A glutamate sits on a strand in the middle of our site, offering its carboxylate to hydrogen-bond donors, with more acidic residues on the helices and loops around it. The target is a putative pterin-4-alpha-carbinolamine dehydratase from Cellulophaga, and the binder is an antibody Fv.

Here is the target: MEALSILEIERILEQLDGWEYIDGAIETSFQFENFKEAFTIMTRIAFECEAQGHHPDWSNVYNSLHIRLNTHDVEGVTEKDFRLARAIESIVDSE

And here is the starting design: VH: QVQLVQSGAEVKKPGASVKVSCKASGYSNKIIYINWMRQAPGQGLEWMGWIENGDGETKYADKFQGRVTFTLDTSISTAYMELSRLRSDDTAVYYCARALSPFSYLDYWGQGTLVTVSS VL: DVVMTQSPLSLPVTLGQPASISCRSSQSLIDSLGLSRLHWYLQKPGQSPQLLIYKAPIRFSGVPDRFSGSGSGTDFTLKISRVEAEDVGVYYCMQSTQSPFTFGQGTKLEIK

Modelled complex:
Amino acid sequence: MEALSILEIERILEQLDGWEYIDGAIETSFQFENFKEAFTIMTRIAFECEAQGHHPDWSNVYNSLHIRLNTHDVEGVTEKDFRLARAIESIVDSE
Amino acid sequence: QVQLVQSGAEVKKPGASVKVSCKASGYSNKIIYINWMRQAPGQGLEWMGWIENGDGETKYADKFQGRVTFTLDTSISTAYMELSRLRSDDTAVYYCARALSPFSYLDYWGQGTLVTVSS
Amino acid sequence: DVVMTQSPLSLPVTLGQPASISCRSSQSLIDSLGLSRLHWYLQKPGQSPQLLIYKAPIRFSGVPDRFSGSGSGTDFTLKISRVEAEDVGVYYCMQSTQSPFTFGQGTKLEIK
Repeated sequence: MEALSILEIERILEQLDGWEYIDGAIETSFQFENFKEAFTIMTRIAFECEAQGHHPDWSNVYNSLHIRLNTHDVEGVTEKDFRLARAIESIVDSE
Repeated sequence: QVQLVQSGAEVKKPGASVKVSCKASGYSNKIIYINWMRQAPGQGLEWMGWIENGDGETKYADKFQGRVTFTLDTSISTAYMELSRLRSDDTAVYYCARALSPFSYLDYWGQGTLVTVSS
Repeated sequence: DVVMTQSPLSLPVTLGQPASISCRSSQSLIDSLGLSRLHWYLQKPGQSPQLLIYKAPIRFSGVPDRFSGSGSGTDFTLKISRVEAEDVGVYYCMQSTQSPFTFGQGTKLEIK
């Protein structure tokens, strides 16, 4: 599995509003109403990460959730990152 | 789809203040940066700064520091730009635009708000 | 401040012909990924600016493929392969590498 080129990454991002390619990863930030809501979403995302076998570099402060996705094996962004990003968006939209 | 809708045109006297609104819609739960620009008649674009819609962090261009204030009303997804101590050379169209990070391109722009400062 | 210099400032073009606009920055715009934080906007008459190209060569969603960007570091070019009537307006480059973000002076493209 190879890292996607910059142009390939940006092309896929056209269909994934709110994510940006920064410093070797795709990133987004969410803000929820409160900590309980943010933690619930993180828990749902965590189960999806286990199902896909792919995990974010992420941080949470109160109601804010910042997510970075890349593929360490290739030191870049791959289809695995986009697959997880799409699942994250689906989970957030289901709220 | 992402939209930014600004308040209507304003006429002000020198020394007054103006507050322009920018209502952002078409995205859910995302932290974004509302950037403010202005364009004097027949002139180019000038960046004034931004406000992050999360914690309300701001960055002001040095030229406007002390005269401009960005604020939020998160309950209505609206950012505000207030420019004080107006003078005739503040006559311009003021724009808001969205960025996804603090050092990024401006993907969607509001329609602009003409502010005229005259005695 | 990073100074952005565009040339030409006025660009009359015959319909169907190519056009080229240059933008030069006073400092390198390269980020940690090797991309340049240089973006191109078109402001059509009576309208707000719209994003055409970002990070030097990347075309924004919905922008026709006759628009292309090139360059890196300090020297950048926007090209239109075949000018159409709807391309009339003022083109701006912008850097977002450091505050304040700065724009070029604009290039007014007109049909002659």

Numbering is sequential along each chain, with no antibody scheme applied. Every structure and outcome here is computed, and none has been confirmed by experiment.

That glutamate is target Glu20, which accepts hydrogen bonds from heavy-chain Ser101 and Ser104. Heavy-chain residues 29 to 31, in CDR-H1, pair backbone to backbone with the target strand from Ser29 to Gln31. The light chain meets the target helix bearing Glu10 and Glu14, and the loop at Asp23.

We begin with heavy-chain N29W and I31N, and the mutant ranks far worse than the start. Heavy-chain Asn29 had hydrogen-bonded to the backbone of target Gln31, while Ile31 lay along the same strand. Now the model cannot place the antibody reliably. Either a bulky indole or the loss of a nonpolar side chain could upset the pairing.

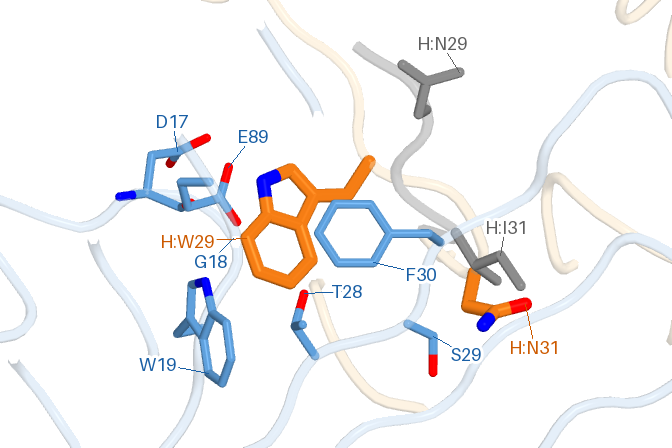
Heavy-chain N29W and I31N are laid onto the earlier pose, old side chains gray and new ones orange, with target residues including Thr28, Ser29 and Phe30 in blue. These views use one predicted model apiece and draw its polar contacts as dashes; the text counts only contacts that most of the models share.

With heavy-chain N29Y and D55N, predicted affinity rises. Tyr29 gives up asparagine's side-chain hydrogen bond but keeps the backbone pairing, and its packing extends from target Phe32 and Val92 to Phe30 and Gln31. Position 55 only grazes target Gln31 before and after, though neighbouring heavy-chain Gly54 gains a backbone hydrogen bond to it. Either change may help, and both enter the running best.

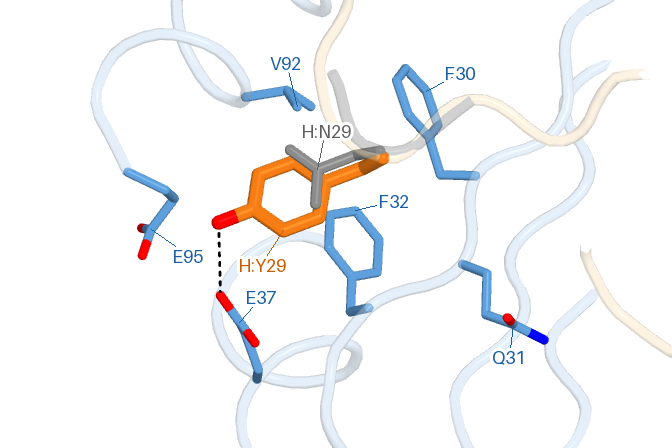
Heavy-chain N29Y is shown with target Phe30, Gln31, Phe32 and Val92.

Light-chain Y54N and R59D make the modelled interaction weaker. Tyr54, a framework residue, had rested against target Glu10 and hydrogen-bonded to it, whereas the shorter asparagine hardly reaches. Asp59 loses arginine's faint contact with target Glu14, and a negative charge may be unwelcome near this acidic helix.

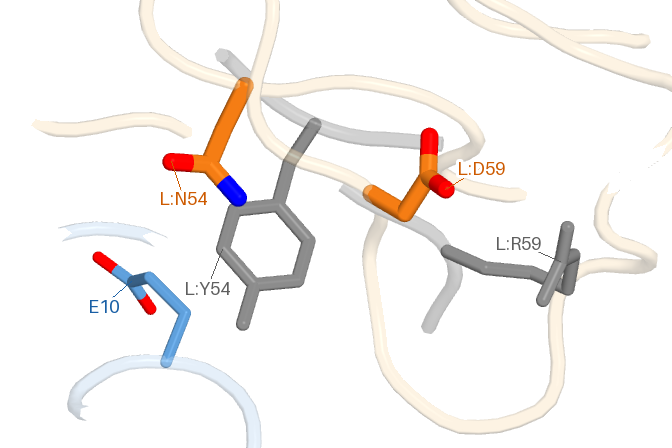
Light-chain Y54N and R59D appear with target Glu10.

Pair light-chain Y54N with R59M instead, and predicted affinity falls sharply. Asn54 now hydrogen-bonds to target Glu14 in place of Glu10, while Met59 just brushes Glu14. New hydrogen bonds form elsewhere, but heavy-chain Gly54 lets go of target Gln31, heavy-chain Ser104 of Glu20, and light-chain Leu33 of Asp23. That suggests the whole antibody shifts.

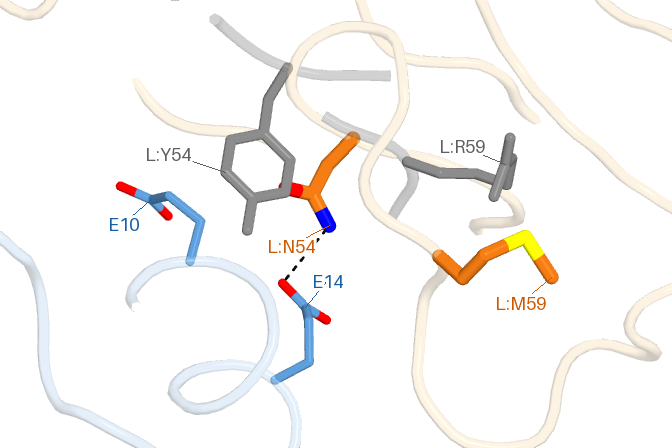
Light-chain Y54N and R59M are drawn with target Glu10 and Glu14.

Heavy-chain K30Y and L100Y are predicted to be severely damaging. Lys30 had made a salt bridge with target Glu89 and a hydrogen bond to Thr28, and Leu100 had covered target Gly18 and Glu20. No dependable pose emerges. Tyrosine cannot replace the charge, and the rings may be too large for these spaces.

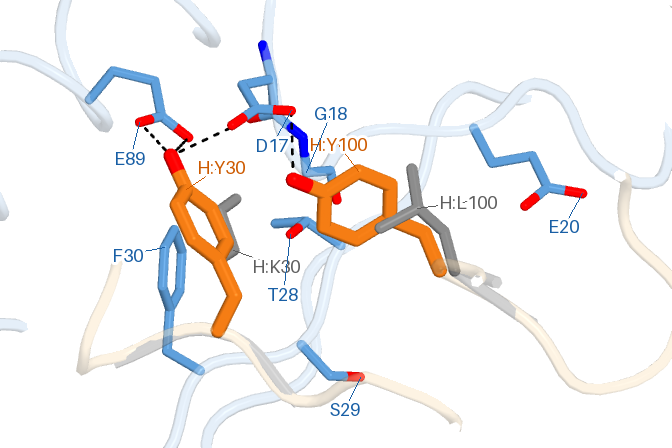
Here are heavy-chain K30Y and L100Y, with target Gly18, Glu20, Thr28 and Glu89.

Combining heavy-chain I31A with light-chain Y54N gives a mutant far less likely to bind, by the model, and its placement is uncertain. Alanine removes most of the side chain that lay on target Ser29 to Gln31, and asparagine removes the ring at target Glu10. Earlier Y54N mutants still docked, so suspicion falls on I31A, without proof.

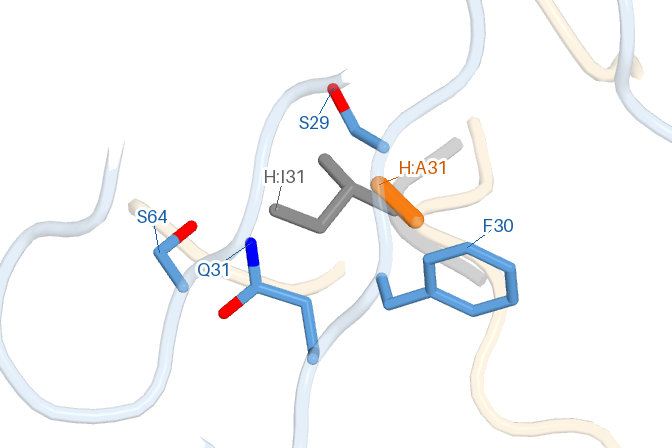
Heavy-chain I31A is shown with target Ser29, Phe30, Gln31 and Ser64.

Next come heavy-chain S101Y and S104Y, and the modelled interaction gets much weaker. Both serines had donated hydrogen bonds to target Glu20, and the mutant finds no settled position. Tyrosine also has a hydroxyl, but holds it much farther from the backbone, probably overshooting the carboxylate.

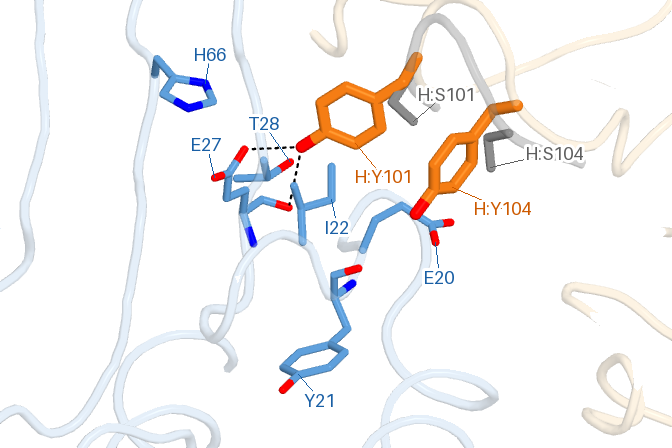
Heavy-chain S101Y and S104Y appear with target Glu20, Tyr21, Ile22 and Glu27.

The mutant carrying heavy-chain I31L and L100N ranks far worse, with no trustworthy complex to inspect. Leucine keeps position 31 nonpolar but branches differently, which may matter against the target strand. Asparagine puts a polar amide where Leu100 had lain over target Gly18 and Glu20. We cannot separate these effects.

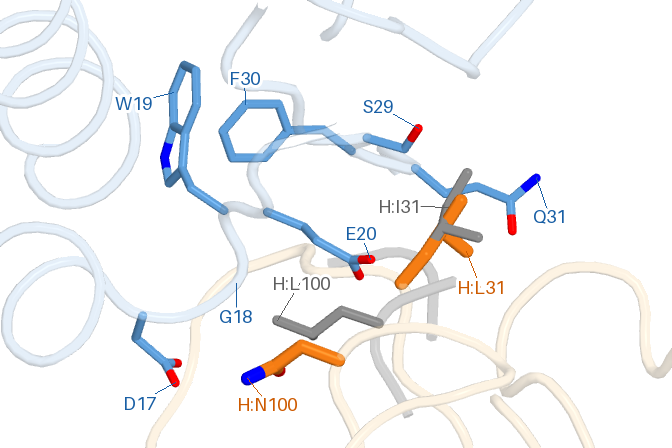
Heavy-chain I31L and L100N are drawn with target Gly18, Glu20 and Ser29 to Gln31.

Under heavy-chain S104Y and light-chain I58L, predicted affinity drops steeply. Ser104 had bonded to target Glu20, and Ile58 had nestled against target Leu7 and Glu10. The binding mode is now unresolved. Tyrosine is the more drastic substitution and the likelier cause, although leucine is not cleared.

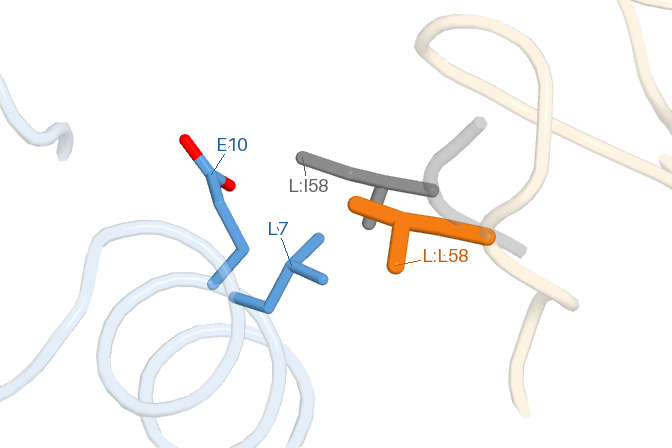
Light-chain I58L is shown with target Leu7 and Glu10.

Now take heavy-chain G54T and S104K with light-chain L33H. The model finds this mutant much less likely to bind and gives it no clear pose. Gly54 had bonded through its backbone to target Gln31, Ser104 had engaged target Glu20, and Leu33 had touched target Tyr21 to Asp23. Lysine suits a glutamate in charge, but may be too long here.

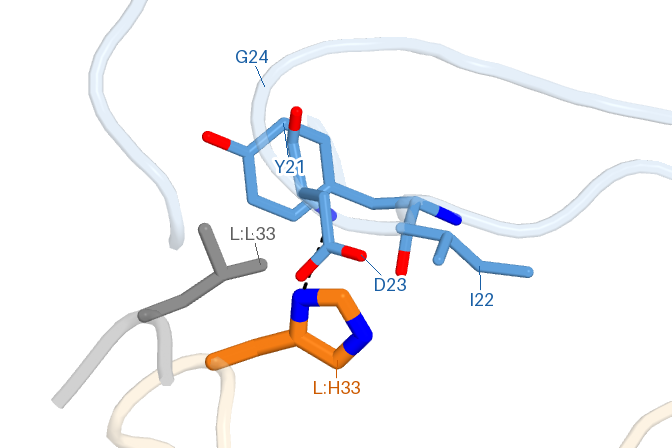
Light-chain L33H appears with target Tyr21, Ile22, Asp23 and Gly24.

Heavy-chain K30E with I31Q is predicted to be highly damaging. Without a reliable structure, we reason from the old contacts. Glutamate would put a negative charge where lysine had paired with target Glu89, likely turning attraction into repulsion, while glutamine gives up isoleucine's compact nonpolar surface on the strand.

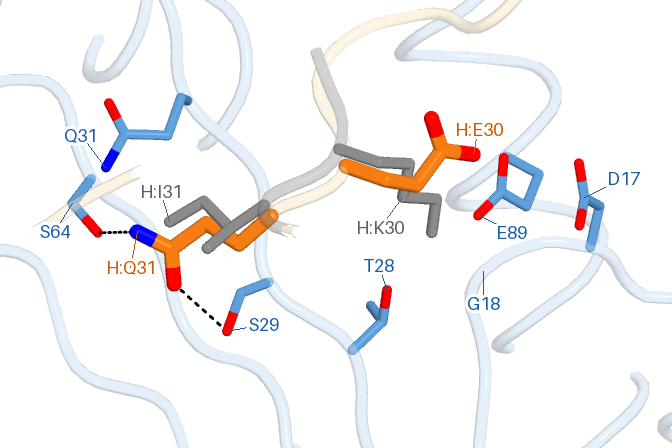
Heavy-chain K30E and I31Q are drawn with target Thr28, Ser29, Gln31 and Glu89.

With light-chain L35S and Y54H, the design ranks worse. Serine scarcely reaches target Ile6, which leucine had leaned on. Histidine keeps a ring against target Glu10 but loses tyrosine's hydrogen bond. Both changes thin the contact with the helix, plausibly explaining the decline.

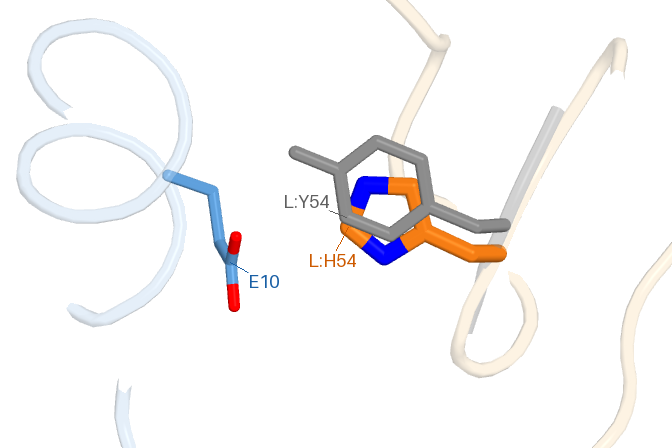
Light-chain Y54H is shown beside target Glu10.

Heavy-chain Y29N and Y105R, together with light-chain I58F, make the modelled interaction stronger. Tyr105 had only skimmed target Glu20, whereas arginine forms a salt bridge with target Glu14. Phe58 adds target Ile6 to the packing on Leu7 and Glu10. Position 29 returns to asparagine, trading some packing for its hydrogen bond to the target Gln31 backbone.

Elsewhere, light-chain Tyr54 picks up target Glu14 and heavy-chain Ser28 bonds to target Asp93, while light-chain Lys55 releases the backbone of target Tyr21. Better coverage of the helix is a reasonable explanation, though no change is isolated. All three carry forward, alongside heavy-chain Asn55.

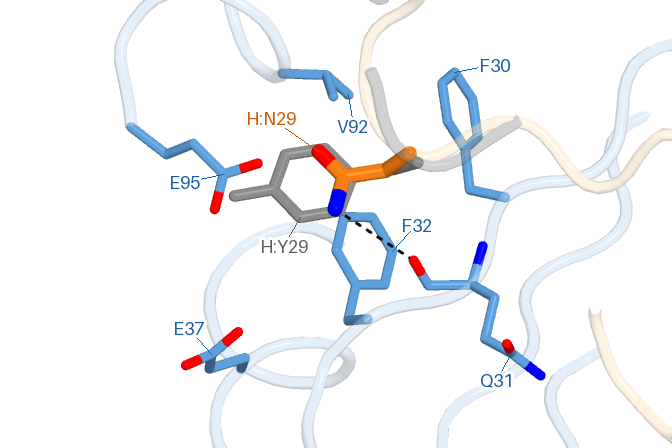
Heavy-chain Y29N appears with target Phe30, Gln31, Phe32 and Val92.

Add heavy-chain S28K and light-chain L33H, and predicted affinity rises. Where Ser28 had hydrogen-bonded to target Asp93, lysine bonds to that residue's backbone, bringing positive charge to an acidic region. His33 gives up leucine's packing on target Tyr21 and Ile22, but stays against Asp23 and gains a hydrogen bond to it. Both join the running best. In hindsight, the earlier mutant containing L33H probably suffered from its heavy-chain changes.

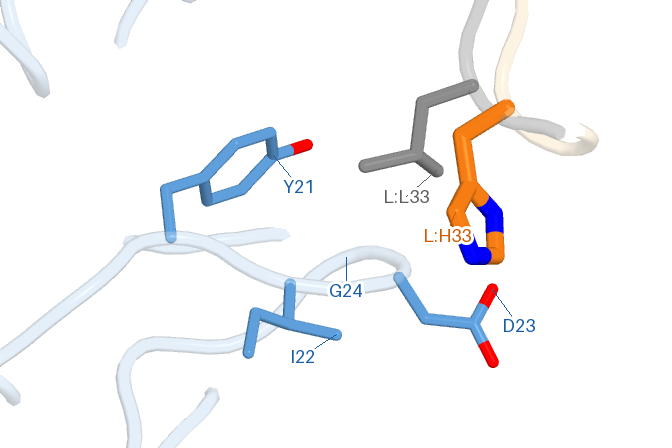
Light-chain L33H is drawn with target Tyr21 through Gly24.

Heavy-chain K30T and light-chain S61Y leave the antibody far less likely to bind, by the model, with no convincing placement. Threonine is short and neutral, so it cannot reproduce lysine's salt bridge with target Glu89. Tyrosine may also crowd target Glu14, where the small serine had rested.

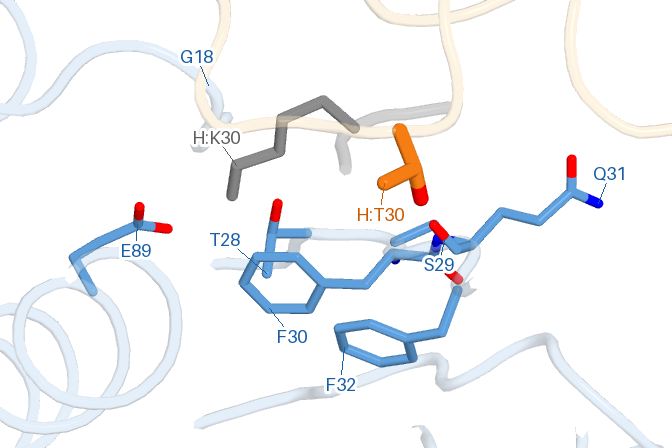
Heavy-chain K30T is laid onto the earlier pose, with target Gly18, Thr28, Phe30 and Glu89.

For heavy-chain I31F and S101T, the modelled interaction gets far weaker, and the pose is too uncertain to read. Phenylalanine may not fit where isoleucine had met the target strand. Threonine keeps the hydroxyl that served target Glu20, but its extra methyl could disturb the geometry.

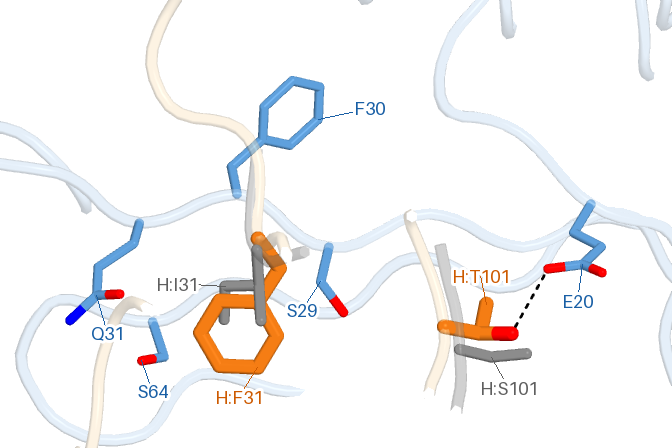
Heavy-chain I31F and S101T are shown with target Glu20 and Ser29 to Gln31.

The mutant with heavy-chain K28Y and S101R ranks much worse. Tyr28 lies against target Asp93 without lysine's hydrogen bond. Arg101 stretches across target Glu20 and Ile22 to form a salt bridge with Glu27, abandoning serine's hydrogen bond to Glu20. Apparently the new salt bridge does not repay what is lost.

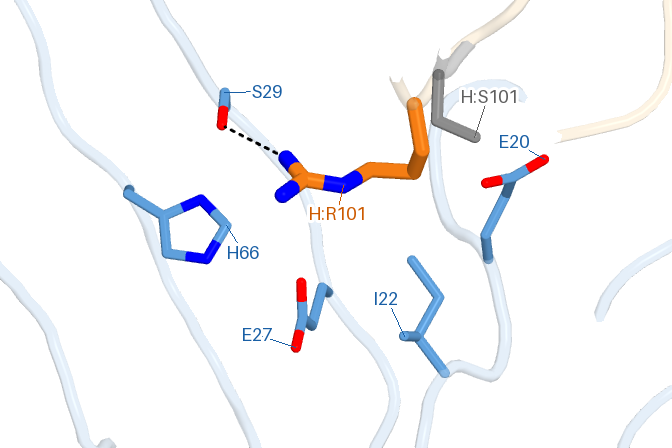
Heavy-chain S101R appears with target Glu20, Ile22 and Glu27.

With heavy-chain K28L and I31K plus light-chain S61H, predicted affinity falls. Leu28 touches target Asp93 but loses the hydrogen bond. Lys31 keeps its pairing and packing with target Ser29, yet no longer covers Phe30 and Gln31, and heavy-chain Asn29 loses its side-chain bond to the strand. His61 stays on target Glu14 and adds a backbone hydrogen bond, seemingly too little to compensate.

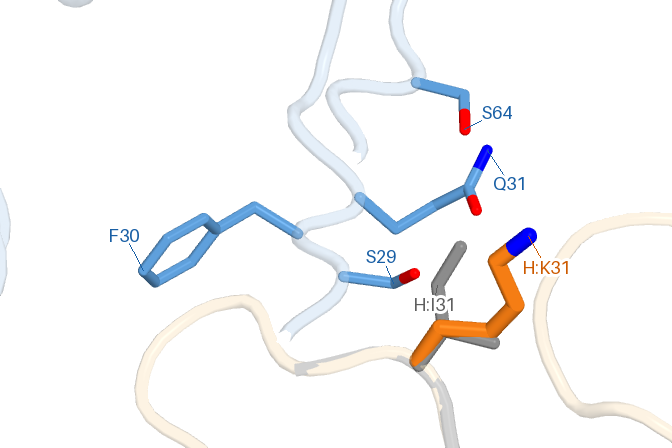
Heavy-chain I31K is drawn with target Ser29, Phe30, Gln31 and Ser64.

The best design overall carries heavy-chain S28K, D55N and Y105R with light-chain L33H and I58F. It ranks far better than the start, and its interface is predicted with confidence.

Its sequence is: VH: QVQLVQSGAEVKKPGASVKVSCKASGYKNKIIYINWMRQAPGQGLEWMGWIENGNGETKYADKFQGRVTFTLDTSISTAYMELSRLRSDDTAVYYCARALSPFSRLDYWGQGTLVTVSS VL: DVVMTQSPLSLPVTLGQPASISCRSSQSLIDSHGLSRLHWYLQKPGQSPQLLIYKAPFRFSGVPDRFSGSGSGTDFTLKISRVEAEDVGVYYCMQSTQSPFTFGQGTKLEIK

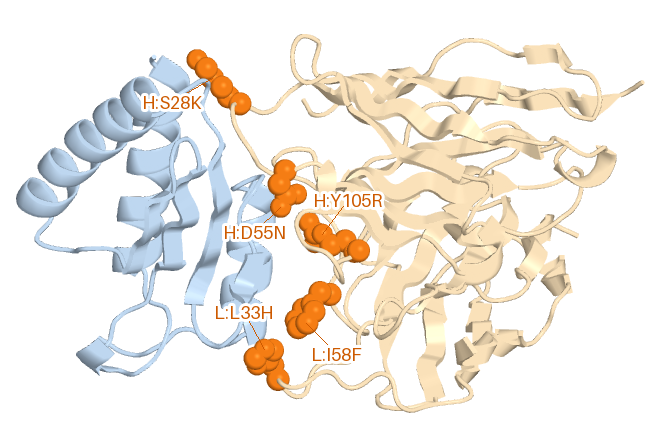
The final complex shows the target in pale blue and the binder in pale orange, with side chains that differ from the start as orange spheres.

So what does this target want? Remembering that the changes always came in groups, the predictions favor a CDR-H1 that pairs with the target strand: heavy-chain Asn29 or Tyr29, Lys30 reaching target Glu89, and Ile31 lying along Ser29 to Gln31. Around target Glu20, they favor the small hydroxyls of heavy-chain Ser101 and Ser104, next to nonpolar Leu100. On the helix, they favor light-chain Tyr54 and Lys55 at target Glu10, with aromatic Phe58 over target Ile6 and Leu7.

At the acidic edges, the better designs carry donors or positive charges: light-chain His33 and heavy-chain Lys28 and Arg105. The arginine's salt bridge is absent from the final interface, however, so its role is uncertain. The predictions argue against removing the positive charge at heavy-chain 30, replacing heavy-chain Ile31 or light-chain Tyr54, or enlarging the side chains that surround target Glu20.